# Fitting a nanobody to a Mesorhizobium DUF7673 protein

The nanobody covers two neighbouring stretches of its target, a DUF7673 family protein from Mesorhizobium. One is a largely hydrophobic helix near the N-terminus, and the other is a later segment of helix and loop that mixes aromatic and charged side chains. Nothing here is measured at the bench: the structures are predictions, and every outcome is computed from them.

Target sequence: MTRIEHEQPTFAADCLAVVRLFLVAEQDTSASRVVTNFLPAWWNAGSLGGFDPTDLWHLDHCNTNDVVGLISLIGETRFYPDAFEPRDRVVARIRTWRPHVSGGLEH

Starting nanobody: QVQLQESGGGLVQAGGSLRLSCKASGILFSRSLTTWYRQAPGKERELVALIYSERFLNTVDSVKGRFTISRDNVQNTVYLEMNNLKPEDTAVYYCNAADLDTDREYWGQGTQVTVSS

Computed backbone of the complex, before any changes:
């Protein structure tokens, strides 16, 4: 770990990792396509599609570490993406990425 | 040196309102994830609200509709507007900033909010 942190940095650092990934998802790159696959899976993998772990091969080291932080957050908190932005915004992003899916956007 | 200073706490009757402020020096809130936490006596610290931008902000369900988070980039200050306060909102409220550029995290000293019934 190369960051200067207080003694228990996990929640804030993991939240910042999520913010960085949301910013990546707004780009049009191979990295952004990875993020647009895992955000719908995080919301509802059964209806919206799962996440292929080999997609991580398209990320640089920093973005890969951010995905690790996100996974840690999910495991510890059971948050969904709407913990970080309003639900209607989450749904709008998913509709952009999955325009052919008619269900699975509820929580 | 980075400093966060909370203000605006106090004693208020149930149903009342307060506005908390967190003013920063040494970092920019426009480049930070800013989070309000609270800790009631005998309880663990809990998330209340967060803001990164006008498009990336939220409040937790227990305060939704009553609390609003906002930011003034010119004054480098984040606000928590608290309305319809309840005794269960009684806690020390803490401002936290995580700098997007450095990944460093900073805490304020906290401000007491007490809501009497």
């Amino acid at each position: 770990m190369t960051r200067i942190e207080h003694e228990q940095p996990t929640f804030a650092a993991d939240c910042l990792a999520v913010v960085r990934l949301f910013l990546v998802a707004e780009q049009d790159t191979s990295a952004s396509r990875v993020v647009t696959n895992f955000l719908p899976a995080w919301w509802n993998a059964g209806s919206l599609g799962g996440f292929d772990p080999t997609d991580l091969w398209h990320l640089d080291h920093c973005n890969t570490n951010d995905v690790v932080g996100l996974i840690s957050l999910i495991g510890e908190t059971r948050f969904y993406p709407d913990a970080f932005e309003p639900r209607d915004r989450v749904v709008a992003r998913i509709r952009t990425w999955r325009p052919h899916v008619s269900g699975g956007l509820e929580h | 040196q980075v400093q966060l200073q909370e203000s605006g706490g106090g004693l208020v009757q149930a149903g009342g309102s307060l506005r908390l402020s967190c003013k920063a020096s040494g970092i920019l809130f426009s480049r930070s994830l800013t989070t309000w936490y609270r800790q009631a006596p005998g309880k663990e610290r809990e998330l209340v609200a967060l803001i990164y931008s006008e498009r990336f902000l939220n409040t937790v369900d227990s305060v939704k509709g009553r609390f609003t988070i906002s930011r003034d980039n010119v004054q480098n200050t984040v606000y928590l507007e608290m309305n319809n306060l309840k005794p269960e909102d009684t806690a020390v409220y803490y401002c936290n900033a995580a700098d997007l550029d450095t990944d460093r995290e900073y805490w304020g000293q906290g401000t007491q909010v007490t809501v009497s019934s």

Numbering is sequential along each chain, with no antibody scheme applied. Initially, the binder's CDR1 and CDR3 lie against the helix, CDR2 spans both stretches, and framework residues meet target Phe11 and Phe79. Each variant is compared with the parent sequence, meaning the best nanobody so far.

## CDR2 and CDR3 along the target helix

The first replacement, Phe56Met in CDR2, greatly improves predicted binding. The phenylalanine touches only target Phe22, whereas methionine also reaches target Val19 and Phe84. A flexible hydrophobic chain probably fits between these residues better than a rigid ring. Binder Asn58 and Leu100 also gain hydrogen bonds, and Met56 enters the parent sequence.

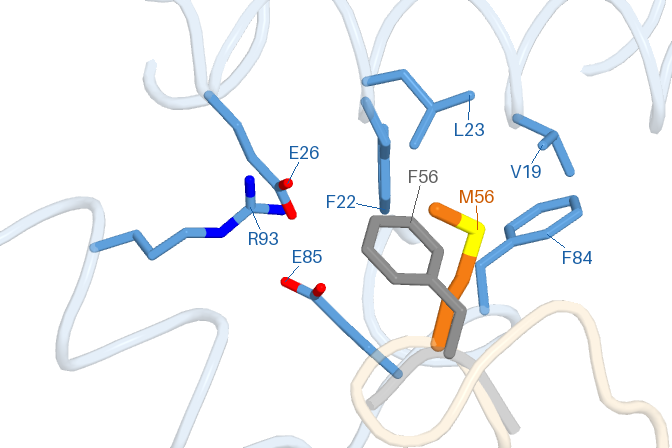
Phe56Met with target Val19, Phe22 and Phe84, showing the old side chain in gray, the new one in orange and target residues in blue. The close-ups each come from a single predicted structure, whose polar contacts are dashed; the description keeps to bonds found in a majority of the models.

Asp99Trp in CDR3 ranks far lower. Both side chains merely graze target Leu16, so the local contacts do not explain the drop. Others shift, including the loss of binder Asn58's hydrogen bond to target Glu85, which may point to an indirect effect.

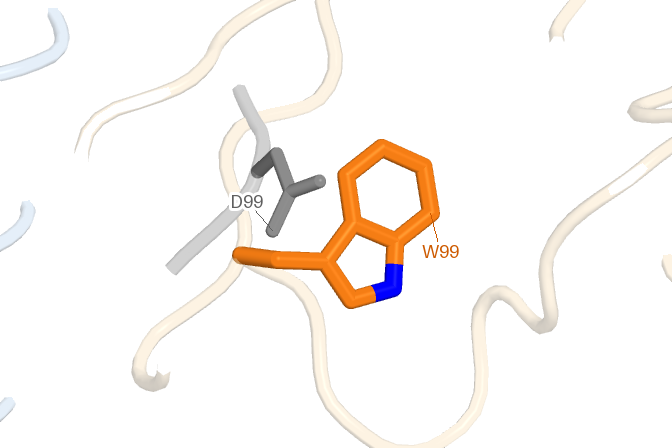
Asp99Trp, with no target residue near enough to draw.

Combining Tyr52Leu with Met56Leu sharply reduces predicted binding. In the parent sequence, Tyr52 covers target Val19 and Leu23, next to the patch Met56 occupies. The variant cannot be placed reliably on the target, suggesting that hydrophobicity alone is insufficient at one or both positions.

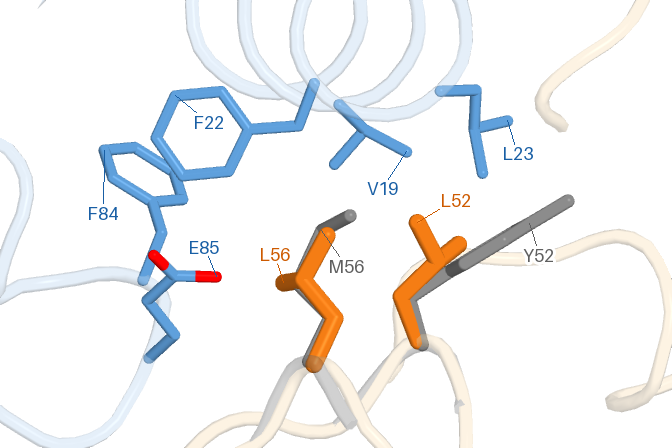
Tyr52Leu and Met56Leu laid onto the parent's pose, near target Val19, Phe22, Leu23 and Phe84.

Tyr52Asp with Leu100Ile is expected to hurt badly, and the binding geometry becomes uncertain. Leu100 had rested against target Leu16 and Arg20, and isoleucine preserves its chemistry. Aspartate is the likelier problem, since it puts a charge where a ring covered hydrophobic surface.

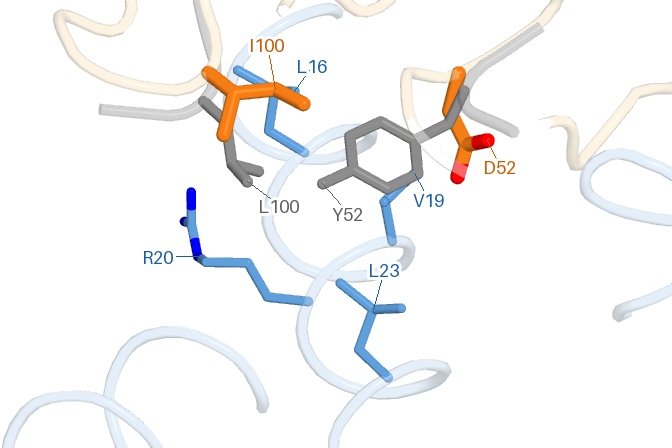
Tyr52Asp and Leu100Ile beside target Leu16, Val19, Arg20 and Leu23.

On its own, Ala98Ser ranks much lower. The alanine's methyl group touches target Leu16, and a hydroxyl there may be costly to bury without a partner. That remains an inference, because the variant yields no dependable complex.

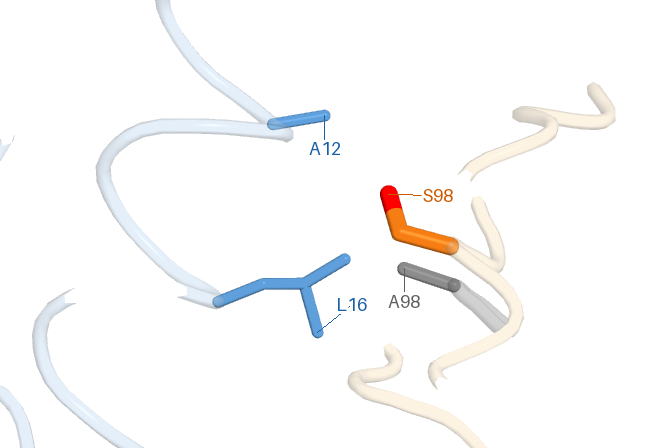
Ala98Ser next to target Ala12 and Leu16.

## Around target Arg20 and Arg89

Predicted binding improves with Arg55Ser and Leu100Ile, and both are carried forward. Serine still touches target Arg89 but removes a positive charge from beside it, plausibly relieving repulsion. Ile100 keeps leucine's contacts with target Leu16 and Arg20, although this model lacks the backbone hydrogen bond to the latter. The two contributions cannot be separated.

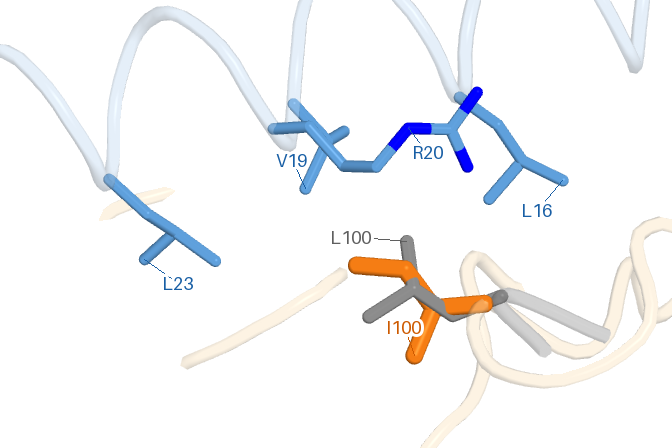
Leu100Ile among target Leu16, Val19, Arg20 and Leu23.

Ser55Arg together with Asp103Tyr falls far below the new parent sequence. The positive charge returns beside target Arg89, while Asp103's salt bridge to target Arg20 gives way to simple contact with tyrosine. Both replacements appear to worsen the charge match.

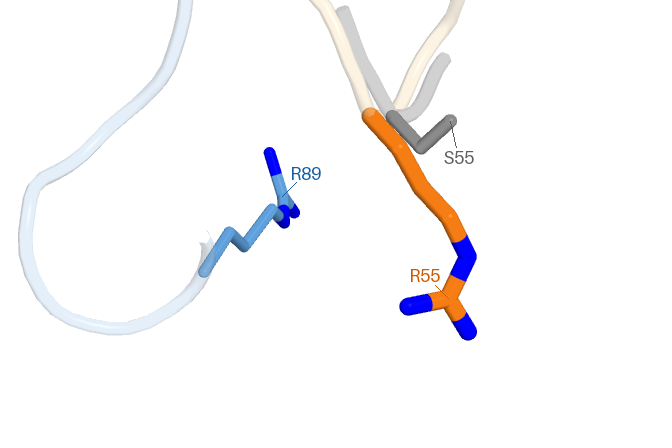
Ser55Arg beside target Arg89.

## CDR2 against the target backbone

Asn58Ser leaves predicted binding essentially unchanged, and the parent sequence keeps asparagine. Asn58 hydrogen-bonds to the backbone of target Asp82 and Glu85, whereas serine touches target Ala83 and bonds to its backbone. Either neutral polar side chain can apparently find a partner here.

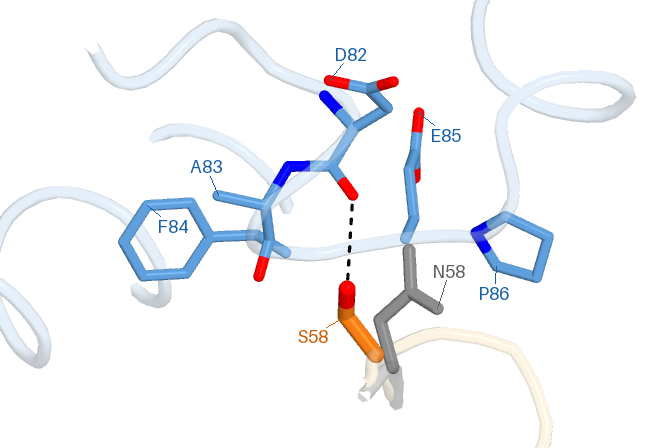
Asn58Ser along target Asp82 through Pro86.

Leu57Phe with Asp99Glu ranks higher, so both join the parent sequence. Position 57 retains its main-chain hydrogen bond with target Phe84, and the new ring lies against target Pro86. Glu99, like aspartate, only skims target Leu16. Aromatic rings often pair well with proline, making Phe57 the more visible explanation, though it is not tested alone.

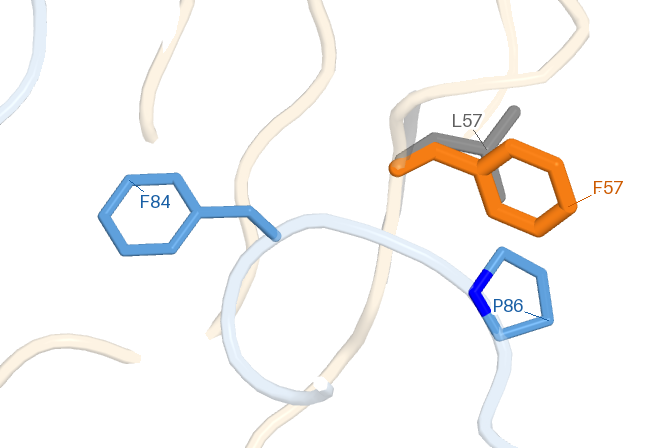
Leu57Phe with target Phe84 and Pro86.

## The hydrophobic patch and its polar borders

The pair Tyr52Asp and Asp103Glu reduces predicted binding severely, leaving no trustworthy placement. It removes the ring over target Val19 and Leu23 and lengthens the side chain that touched target Leu16 and paired with Arg20. Both variants containing Asp52 fare badly, but Glu103 could also contribute despite preserving the charge.

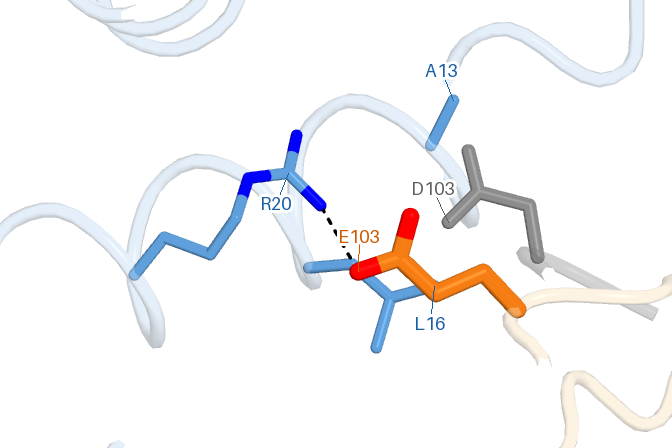
Asp103Glu near target Ala13, Leu16 and Arg20.

Met56Lys plus Asn58Asp ranks far lower, and its contacts are too uncertain to read. Lysine would bring a charge to methionine's site among target Val19, Phe22 and Phe84. Aspartate lacks asparagine's hydrogen-bond donor and would sit near the target's acidic Asp82 and Glu85. Either could be responsible.

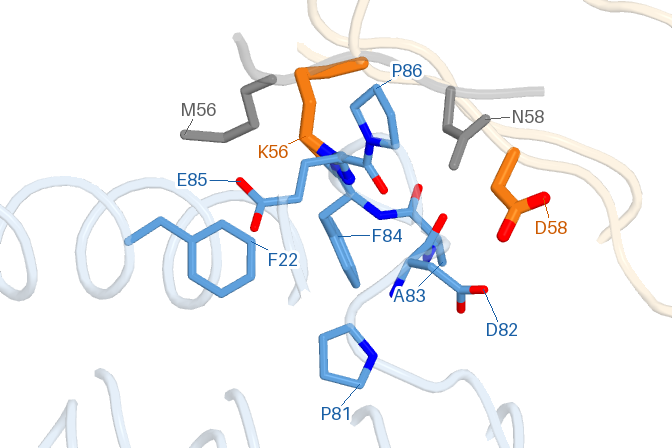
Met56Lys and Asn58Asp with target Phe22, Asp82, Phe84 and Glu85.

A large drop in predicted binding follows Ser55Tyr with Phe57Val. Valine keeps the backbone bond to target Phe84 but loses target Pro86, consistent with a useful role for the ring. Tyrosine touches target Arg89 as serine did, though its bulk may carry a separate cost.

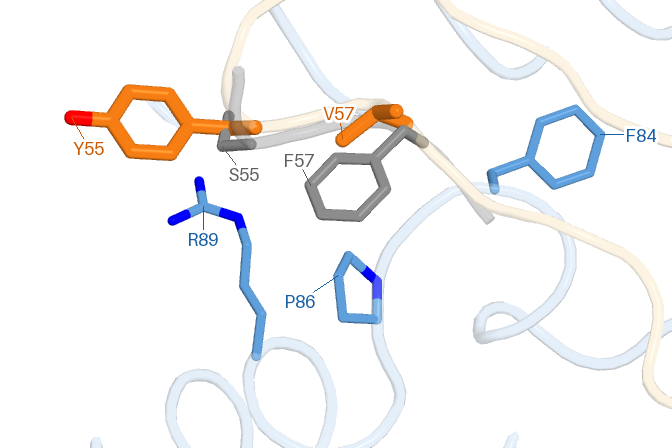
Ser55Tyr and Phe57Val facing target Phe84, Pro86 and Arg89.

Met56Asn and Phe57Trp together are expected to hurt greatly. Tryptophan preserves phenylalanine's contacts, but Asn56 gives up target Val19, Phe22 and Phe84 for a hydrogen bond to target Glu85. Binder Tyr52 also leaves target Leu23. The new bond seems a poor exchange for that hydrophobic contact.

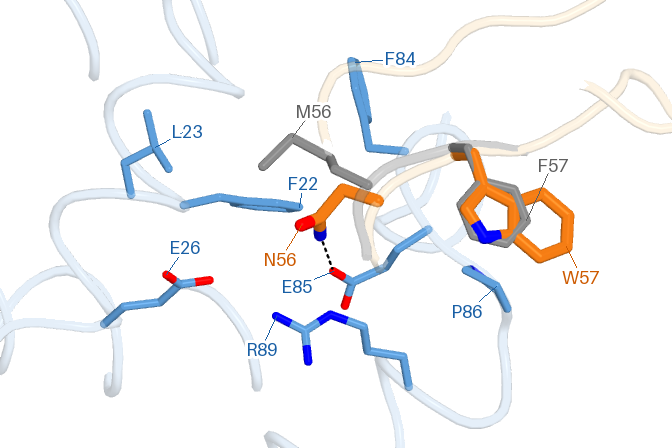
Met56Asn and Phe57Trp near target Phe22, Phe84, Glu85 and Pro86.

With Leu50Pro and Asn58Asp, the nanobody ranks much lower and has no well-defined position on the target. Proline replaces a side chain that met target Phe84 and could distort the strand leading into the CDR2 turn. Aspartate again threatens Asn58's bonds to the target backbone.

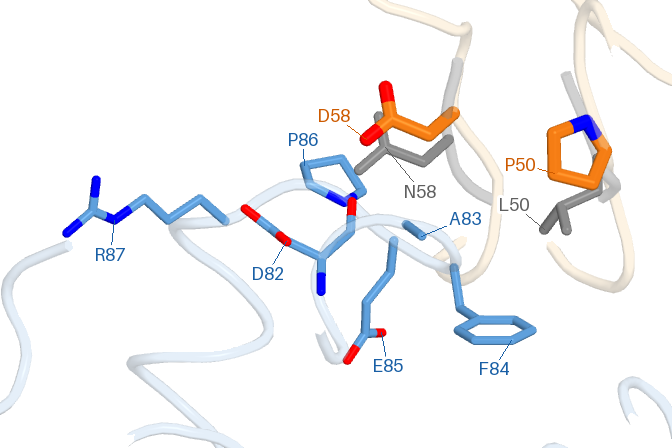
Leu50Pro and Asn58Asp alongside target Asp82 through Arg87.

Predicted binding is strongly reduced by Leu50Trp with Ile100Glu. Tryptophan keeps target Phe84, adds target Phe11 and bonds to the backbone of target Ala83, but binder Tyr37 and Leu47 lose target Phe11 and Phe79, respectively. Meanwhile, Glu100 scarcely reaches target Leu16 and Arg20, where Ile100 made close contact and a backbone hydrogen bond. Crowding at 50 and lost hydrophobic contact at 100 are both plausible causes.

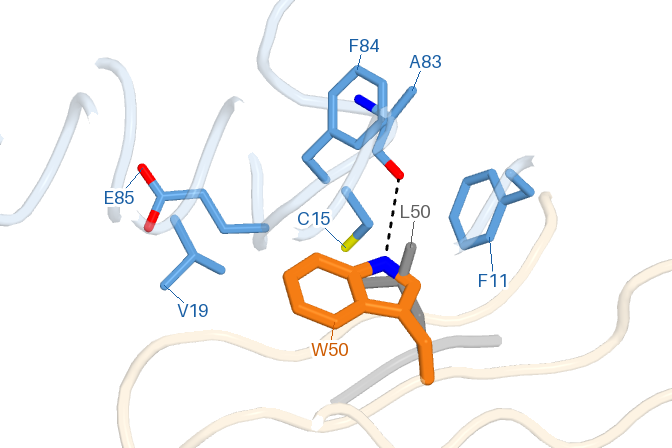
Leu50Trp among target Phe11, Cys15, Ala83 and Phe84.

Tyr52Phe with Ile100Gln ranks lower. Phenylalanine still covers target Val19 and Leu23, while glutamine only brushes target Leu16, Arg20 and Leu23 and loses the backbone bond to Arg20. This suggests a preference for a hydrophobic residue at 100, without excluding a role for the tyrosine hydroxyl.

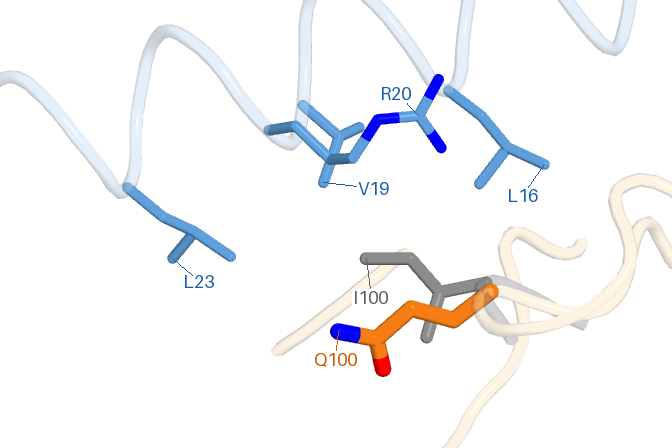
Ile100Gln beside target Leu16, Val19, Arg20 and Leu23.

## CDR1 and the CDR2 turn

Leu33Asn combined with Phe57Tyr is expected to hurt severely, and the modelled complex is unreliable. Leu33 in CDR1 had nestled against target Cys15 and Val19, a nonpolar surface that probably suits an amide poorly. Tyrosine retains the ring that met target Pro86, but the effect of its added hydroxyl is unknown.

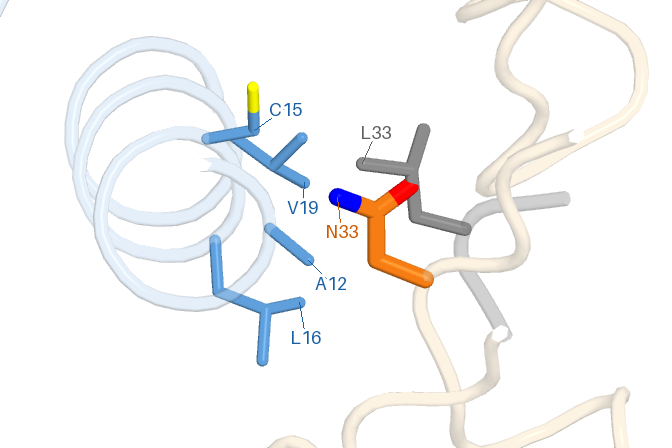
Leu33Asn with target Ala12, Cys15, Leu16 and Val19.

Ser55Gly alone greatly reduces predicted binding. Serine's contact with target Arg89 becomes a hydrogen bond from the glycine backbone, while binder Met56 loses target Phe84 and binder Asp103 loses target Leu16. Glycine may loosen the turn that positions Met56, so avoiding a positive charge at 55 appears insufficient.

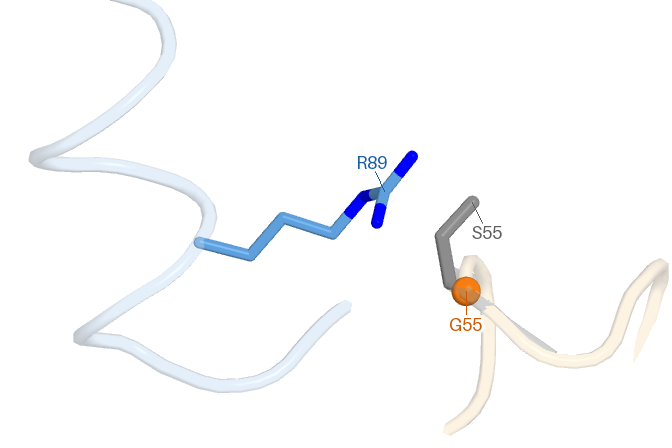
Ser55Gly next to target Arg89.

## The whole interface

The best design carries Arg55Ser, Phe56Met, Leu57Phe, Asp99Glu and Leu100Ile, and its predicted binding is far better than that of the starting nanobody, with a confidently modelled interface.

Final sequence: QVQLQESGGGLVQAGGSLRLSCKASGILFSRSLTTWYRQAPGKERELVALIYSESMFNTVDSVKGRFTISRDNVQNTVYLEMNNLKPEDTAVYYCNAAEIDTDREYWGQGTQVTVSS

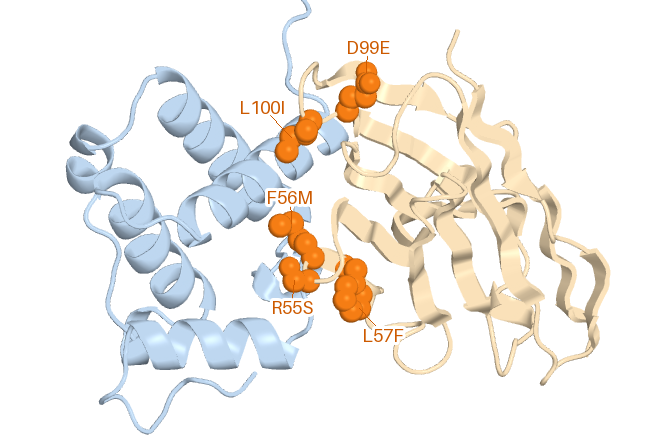
The final complex, with the target in pale blue, the binder in pale orange and side chains that differ from the start as orange spheres.

The predictions favor a binder that covers the target's hydrophobic surface with closely fitting side chains. The clearest evidence is for flexible Met56 against target Val19, Phe22 and Phe84, and small, nonpolar Ala98 against target Leu16. Paired replacements also suggest keeping aliphatic residues at binder positions 33, 50 and 100, an aromatic ring at 52, and phenylalanine at 57 over target Pro86. Framework Tyr37 and Leu47 cover target Phe11 and Phe79, although neither is varied.

Around that core, the models prefer small, neutral Ser55 beside target Arg89, asparagine or serine at 58 against the target backbone, and Asp103 paired with target Arg20. They disfavor glycine at 55 and tryptophan at 99. Less directly, they also argue against polar or charged residues over the hydrophobic patch, proline or extra bulk at 50, arginine or tyrosine at 55, and aspartate at 58.